The target is a protein from a Gammaproteobacteria bacterium, annotated as containing an antitoxin Xre/MbcA/ParS-like toxin-binding domain. Its binding site is mostly helical, running from D7 to H22 and from E65 to S75, with loop residues around the edges.

Target sequence, possibly one domain of the protein: MTIEKLDERTALAGMTISLLDHWGVGDREKITLLGLPVETEPNSLQDFHHGKVLPGGEEVMNRVEHILGISQALSLANPLNERAAVMWLHRRNHRLNGRTPLATMIDDGLDGIIRVRIQLDCSYGWHLDEQRARTQDSVRHSEVSQNSEV

Starting minibinder, 92 residues: MSLLTEMLKKFKRFIKRRPGKHKKEAKEVVNLLEELIKENEKEFESSDDFPIAYKNEKIIDEIKKLLPKLNLSDPLLGFFINLLSQIQKAKR

Structure prediction before any mutation:
């Protein structure tokens, strides 16, 4: 591994930790989400801000790449409202069996992360419609007519 | 406190610490990033979620021209070009 490749993995590690902090992911959940060894000390995550290489092999880096892809897709869907993008990650999603996108990513490993990314690629138009509908529904008391469960 | 500003700061630090190849281009990118970060920090203090004003457009274009010369891996290069493009599109 060249010195330049090592530096790039270090840069990706720091950016990923900062992104997950921004999403409100706790340190133990970051360990699970990234696929780090379960014995990883939560306080060691701060070392990645300071140039430590993210441990683990290809699967950890695959998770990192998909997480960064989710960040990019969220930015494309909400270029002016970063808070709405984060809120989407914390809101239950019926296409994810009623779990939040973050819970899906944490609990289901790489498959869960990919599943969430696919929802973003397919849901750009849906996201815009949902944003408008939520504004209207908050003004006018809900008119949910049936027992739709997800 | 913007995620974009935090990402720019980490990118600047990474470019600044790189081994000696492409020193001229790297120094130029660091200087441009410092200027861009300064403008983004004004947004933090205003508590606005507005994207950076259009005056950063030239800075971003110049950074985009220089980044490929730094011999970054495709994933890292792509991520930063996309990050800069999101800042630029939010101006519209």

Nothing here has been tested at the bench, so all structures and effects on binding are a model's predictions.

The binder meets the target mainly through its first and fifth helices. From helix 1, L3 rests on the target's L19 and H22, while M7 and K10 lie against its M15. From helix 5, L76, F79 and F80 cover the target's L12, M15 and L68. Each candidate makes a few swaps in the best binder design so far and is compared with it.

The first candidate is R17N/L76F, and computed binding goes up. In helix 5, L76 lay against the target's E8 and L12, and the larger phenylalanine keeps both while also reaching A11. Binder position 17 has no lasting contact either way, though the neighboring R18 gains a salt bridge to the target's D7. Fuller nonpolar coverage is a plausible explanation, and both swaps carry forward.

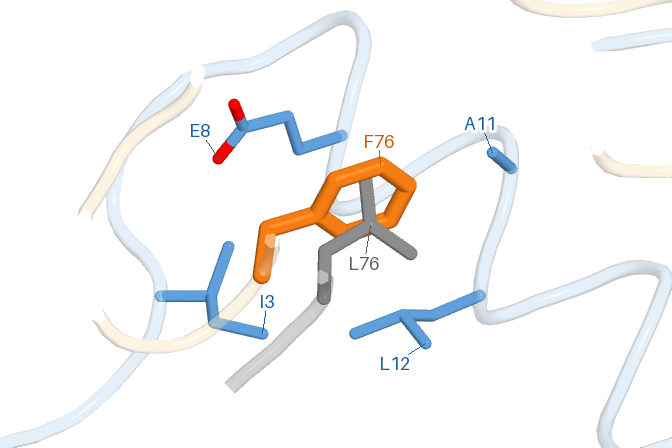
L76F beside the target's I3, E8, A11 and L12, with the old side chain in gray, the new one in orange and target residues in blue. Each close-up shows one of several predicted models, with close polar atoms joined by dashes; the description keeps to bonds found in a majority of the models.

With M7I/K10R, predicted binding is weaker. In helix 1, M7 sat against the target's M15, which isoleucine only grazes, perhaps because its branching close to the backbone limits its reach. R10 keeps lysine's contacts with the target's G14 and M15 and hydrogen-bonds to S18, but the binder shifts and loses contacts with the target's I3 and K5.

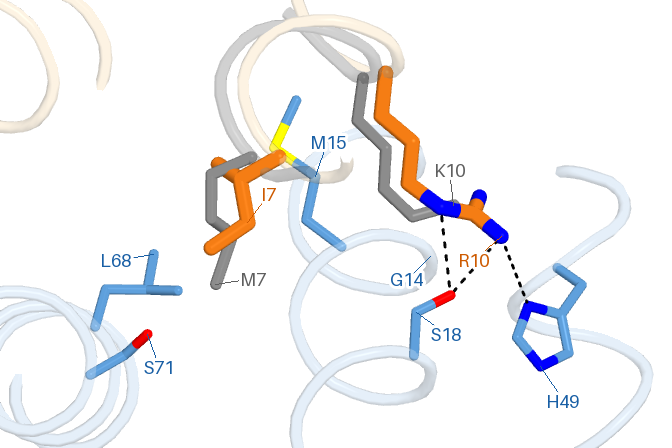
M7I and K10R near the target's G14, M15, S18 and H49, with the old binder laid onto the new pose.

L3M/F11L ranks far lower. The binder's L3 lay on the target's L19 and H22, and its F11 on M15. Both replacements are hydrophobic, yet the model no longer places the binder with confidence, so side-chain shape may matter at one or both positions.

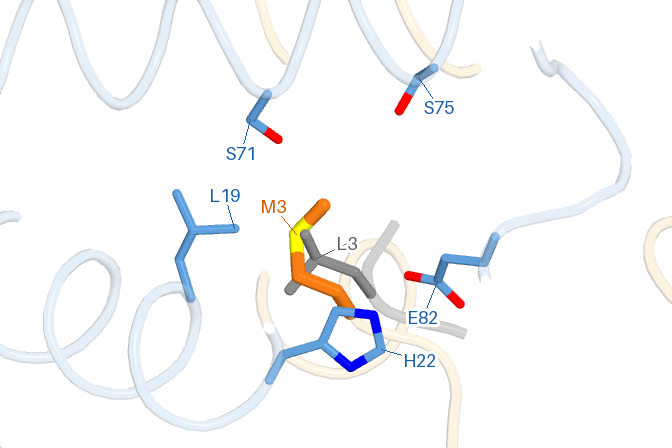
L3M with the target's L19, H22, S71, S75 and E82.

Next comes M7L/P75R/N82D, which is superior by the score. The binder's L7 keeps the contact with the target's M15, and D82 stays against the target's Q72. At binder position 75, arginine touches the target's I3 as proline did and adds a salt bridge to E65. That charge pair is the most visible gain, although its effect cannot be separated from the other swaps. All three stay.

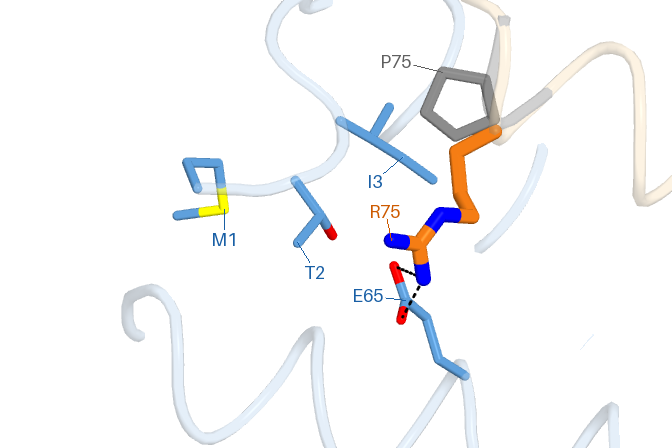
P75R with the target's M1, T2, I3 and E65.

For K10R/R18H/K89D, computed binding drops steeply, and no reliable pose emerges. The binder's K10 had hydrogen-bonded to the target's H49, its R18 had paired with D7, and its K89 had touched the target's L76. Mostly neutral histidine is a poor salt-bridge partner, and aspartate reverses the charge at 89. Arginine at 10 has now appeared in two lower-ranked candidates, though never alone.

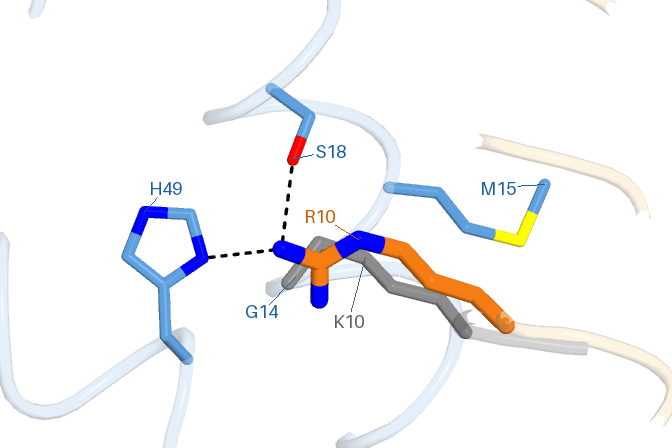
K10R among the target's G14, M15, S18 and H49.

K10I/F11M gives much weaker predicted binding. Both helix 1 positions had touched the target's M15. Isoleucine cannot make lysine's hydrogen bond to the target's H49, and methionine trades a rigid ring for a flexible chain. Without a trustworthy pose, it is unclear which matters.

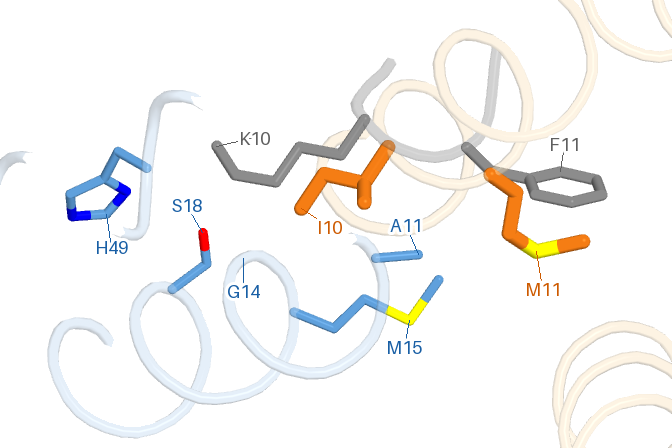
K10I and F11M near the target's A11, G14, M15, S18 and H49.

The candidate with M1L/F76Q/Q86T is far inferior by the score, and its placement is uncertain. The binder's M1 only brushed the target's H22, while Q86 lay on the target's Q72 and S75. The likeliest cost is at binder position 76, where a polar amide replaces the ring covering the target's E8, A11 and L12.

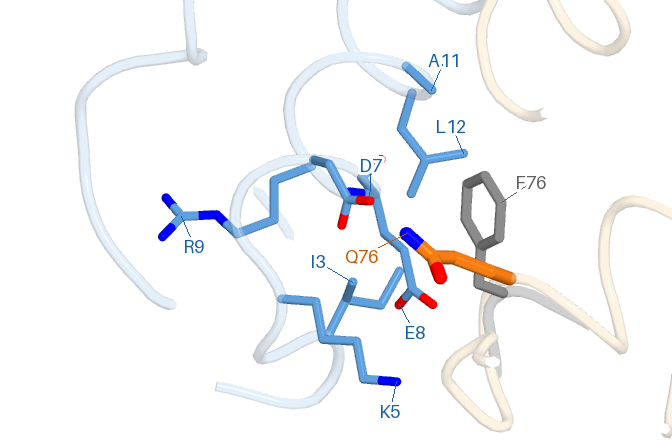
F76Q near the target's E8, A11 and L12, with the variant laid onto the earlier design's pose.

Swapping in L3H/L72R/R75V sends computed binding sharply down, with no dependable pose. Histidine puts a polar ring where the binder's L3 met the target's L19 and H22, and valine cannot keep the salt bridge to E65. The binder's loop residue L72 had only skimmed the target's K5 and E8. Any of the three swaps could contribute.

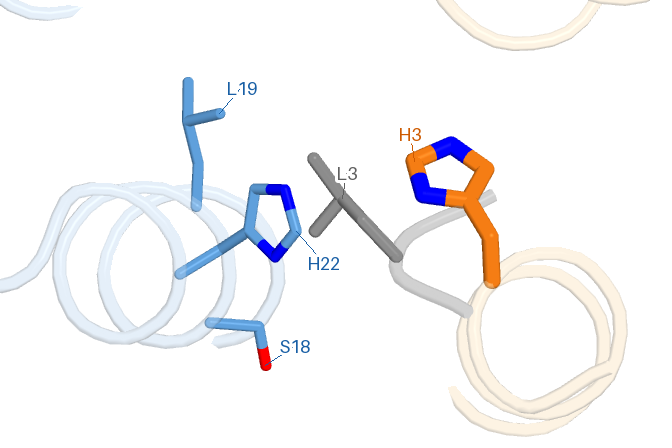
L3H near the target's S18, L19 and H22, with the variant laid onto the earlier design's pose.

L7E/D82E/K89Y ranks much lower, and the model cannot settle on a pose. Glutamate at binder position 7 brings a charge to where leucine touched the target's M15, probably a poor match for that nonpolar side chain. The other swaps lengthen the acid beside the target's Q72 and replace the lysine beside the target's L76.

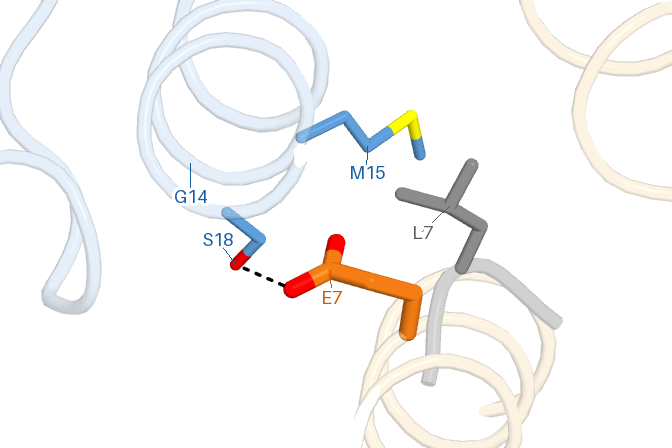
L7E facing the target's G14, M15 and S18.

With P19K/P51S/Q86V, predicted binding is stronger. The two binder loop positions make no steady contact before or after. In helix 5, Q86 lay on the target's Q72 and S75, whereas valine lies on the target's S75 and L76. Pairing valine with leucine may help, though replacing two prolines could also affect the binder's own fold. This becomes the best design so far.

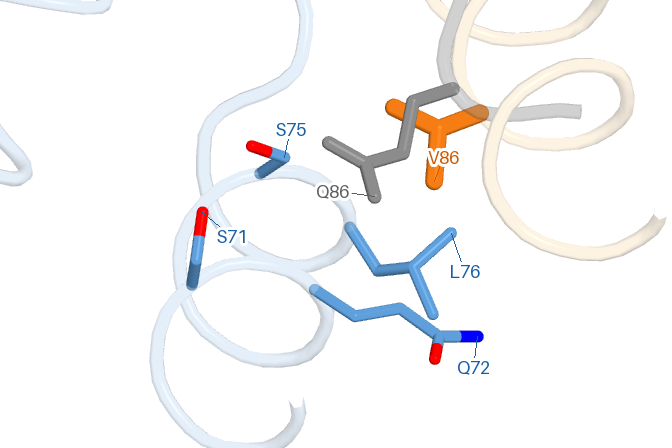
Q86V alongside the target's S71, Q72, S75 and L76.

E6Y/R75G/D82E brings a large fall in computed binding and leaves the pose in doubt. The binder's E6 had hydrogen-bonded to the target's S18, a fit that bulky tyrosine may disturb. Glycine removes the side chain that reached the target's I3 and E65, and it tends to loosen helices. Glutamate at 82, beside the target's Q72, again appears with other suspects.

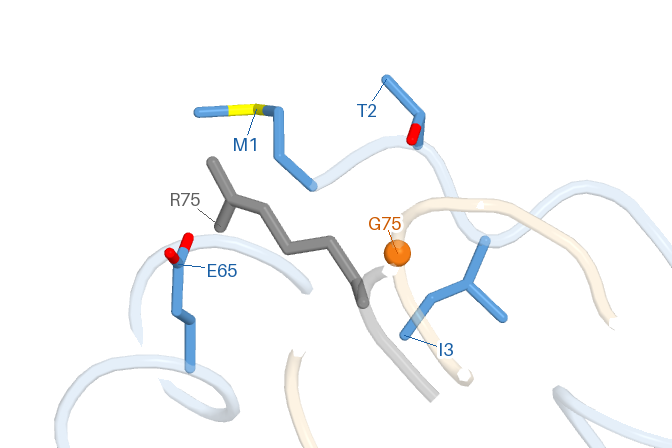
R75G with the target's M1, T2, I3 and E65.

K10I/F79Y ranks higher. The binder's I10 gives up the hydrogen bond to the target's H49 and rests on A11 and M15. Y79 keeps phenylalanine's contacts with the target's L12 and L68, adds Q72, and hydrogen-bonds to E65, which suits a ring with a polar tip. The pose shifts: the binder's L7 and F11 leave the target's M15, while its M1 makes backbone hydrogen bonds to the target's S18 and D21.

Both swaps carry forward. Since K10I also appeared in a much lower-ranked candidate, its effect seems to depend on its partners, or else F11M was the trouble there.

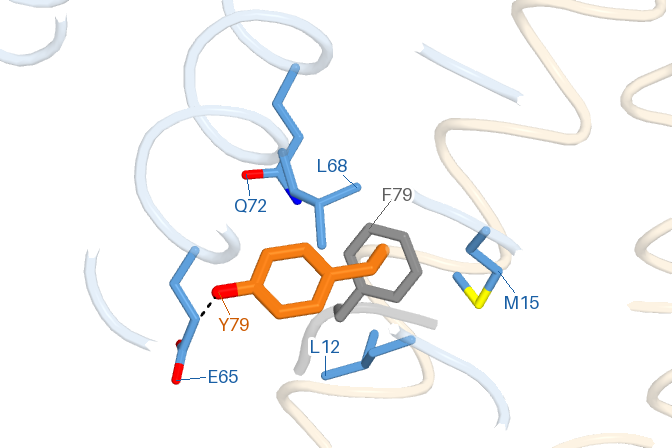
F79Y among the target's L12, M15, E65, L68 and Q72.

Predicted binding is far weaker for F76M/L83N/S85A, which has no convincing pose. The binder's F76 had spanned the target's E8, A11, L12 and M15, and its L83 also touched M15, while S85 had no regular partner. Losing the ring and putting polar asparagine beside methionine probably erodes the hydrophobic center of the interface.

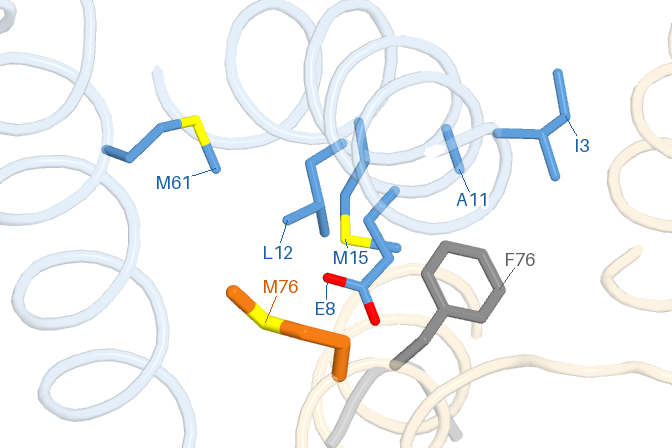
F76M near the target's E8, A11, L12 and M15.

N71G/A90V leaves computed binding about the same. The binder's loop residue 71 hydrogen-bonds to the target's K5 through its backbone, which glycine can do too. Valine at 90, like alanine, scarcely reaches the target's H22 and E82. Neither swap is kept.

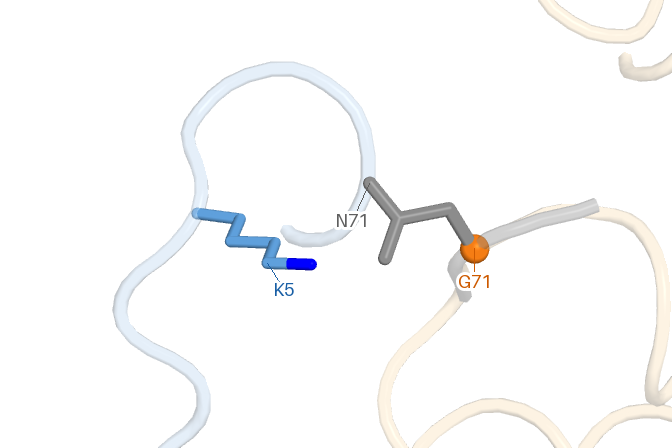
N71G next to the target's K5.

R18F/N56T/Y79V is inferior by the score. Phenylalanine at binder position 18 loses the salt bridge to the target's D7, though it also ends the proximity to the like-charged K5. Valine at 79 still touches the target's L12 and L68 but loses E65 and Q72. Binder position 56 makes no steady contact in either form. The pose shifts, returning the binder's L7 and F11 to the target's M15 and breaking the hydrogen bonds made by the binder's M1.

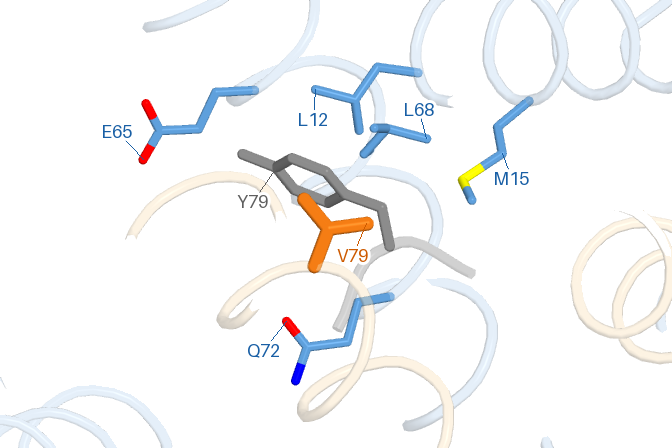
Y79V with the target's L12, M15, E65, L68 and Q72.

With just R18F/Y79V, computed binding goes a long way down. The links to the target's D7 and E65 disappear again as the pose shifts, and a backbone hydrogen bond from V79 to the target's Q72 does not appear to compensate. The pair is therefore unfavorable without N56T, but the contacts do not explain why including that swap softens the fall.

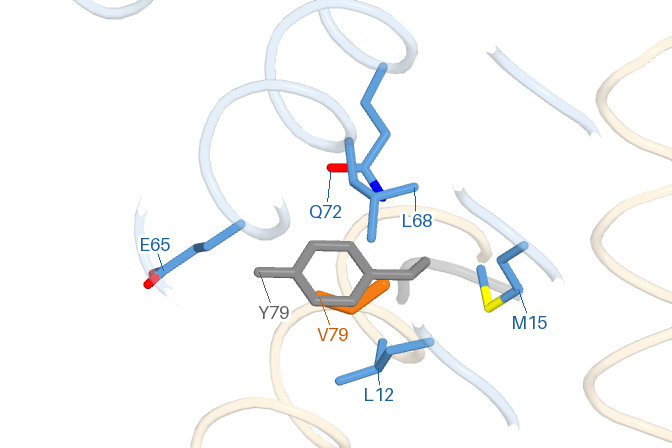
Y79V in the two-swap candidate, with the target's L12, M15, E65, L68 and Q72.

For T5V/N31K/F80L, predicted binding is stronger. Binder positions 5 and 31 have no lasting target contact before or after. In helix 5, F80 was only grazing the target's M15, whereas leucine settles against it. The smaller side chain may fit better here, although the other swaps could act through the binder's fold. All three are kept.

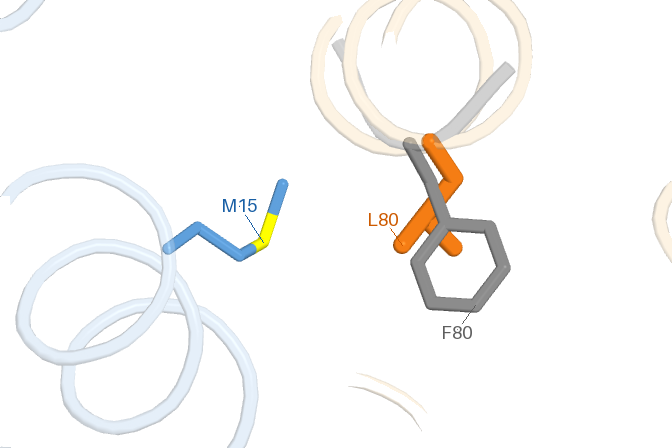
F80L beside the target's M15.

That candidate is the best overall, ranking far above the start with a confidently predicted interface. It carries T5V, M7L, K10I, R17N, P19K, N31K, P51S, P75R, L76F, F79Y, F80L, N82D and Q86V.

Final sequence: MSLLVELLKIFKRFIKNRKGKHKKEAKEVVKLLEELIKENEKEFESSDDFSIAYKNEKIIDEIKKLLPKLNLSDRFLGYLIDLLSVIQKAKR

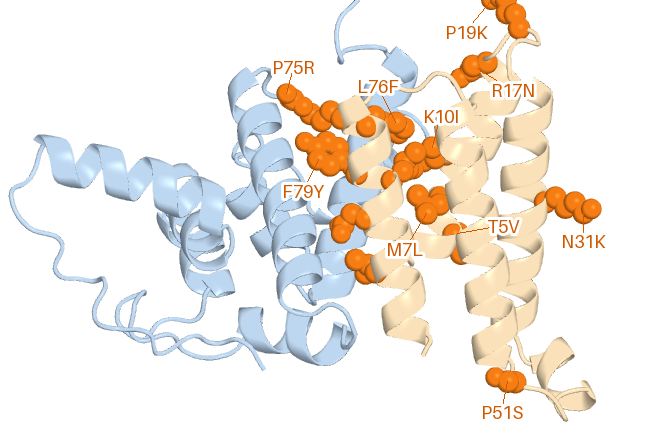
The whole final complex, with the target in pale blue, the binder in pale orange and side chains that differ from the start as orange spheres.

The predictions favor a binder that covers the target's A11, L12, M15 and L68 with well-fitted hydrophobic side chains. In the best design these are isoleucine at 10, aromatic rings at 76 and 79, and leucines at 80 and 83. Y79 ends up without its hydrogen bond to the target's E65, so its packing may matter more than that bond. Further out, the binder's L3 rests on the target's L19 and H22, and its V86 now meets the target's H22 and E82.

Around that center, the favored pattern is complementary charge and hydrogen bonding. The binder's R18, R75 and K89 pair with the target's D7, E65 and E82, respectively. The binder's E6 bonds to the target's S18 and H49, its S73 to E8, and its D82 to the target's S71 and S75.

The predictions argue against polar or charged replacements at binder positions 3, 7, 76 and 83, shrinking the rings at 11, 76 or 79, and removing the basic residues at 18, 75 or 89. Arginine at 10 and glutamate at 82 also appear only in lower-ranked candidates. Because every swap came with others, these preferences are inferences from combinations.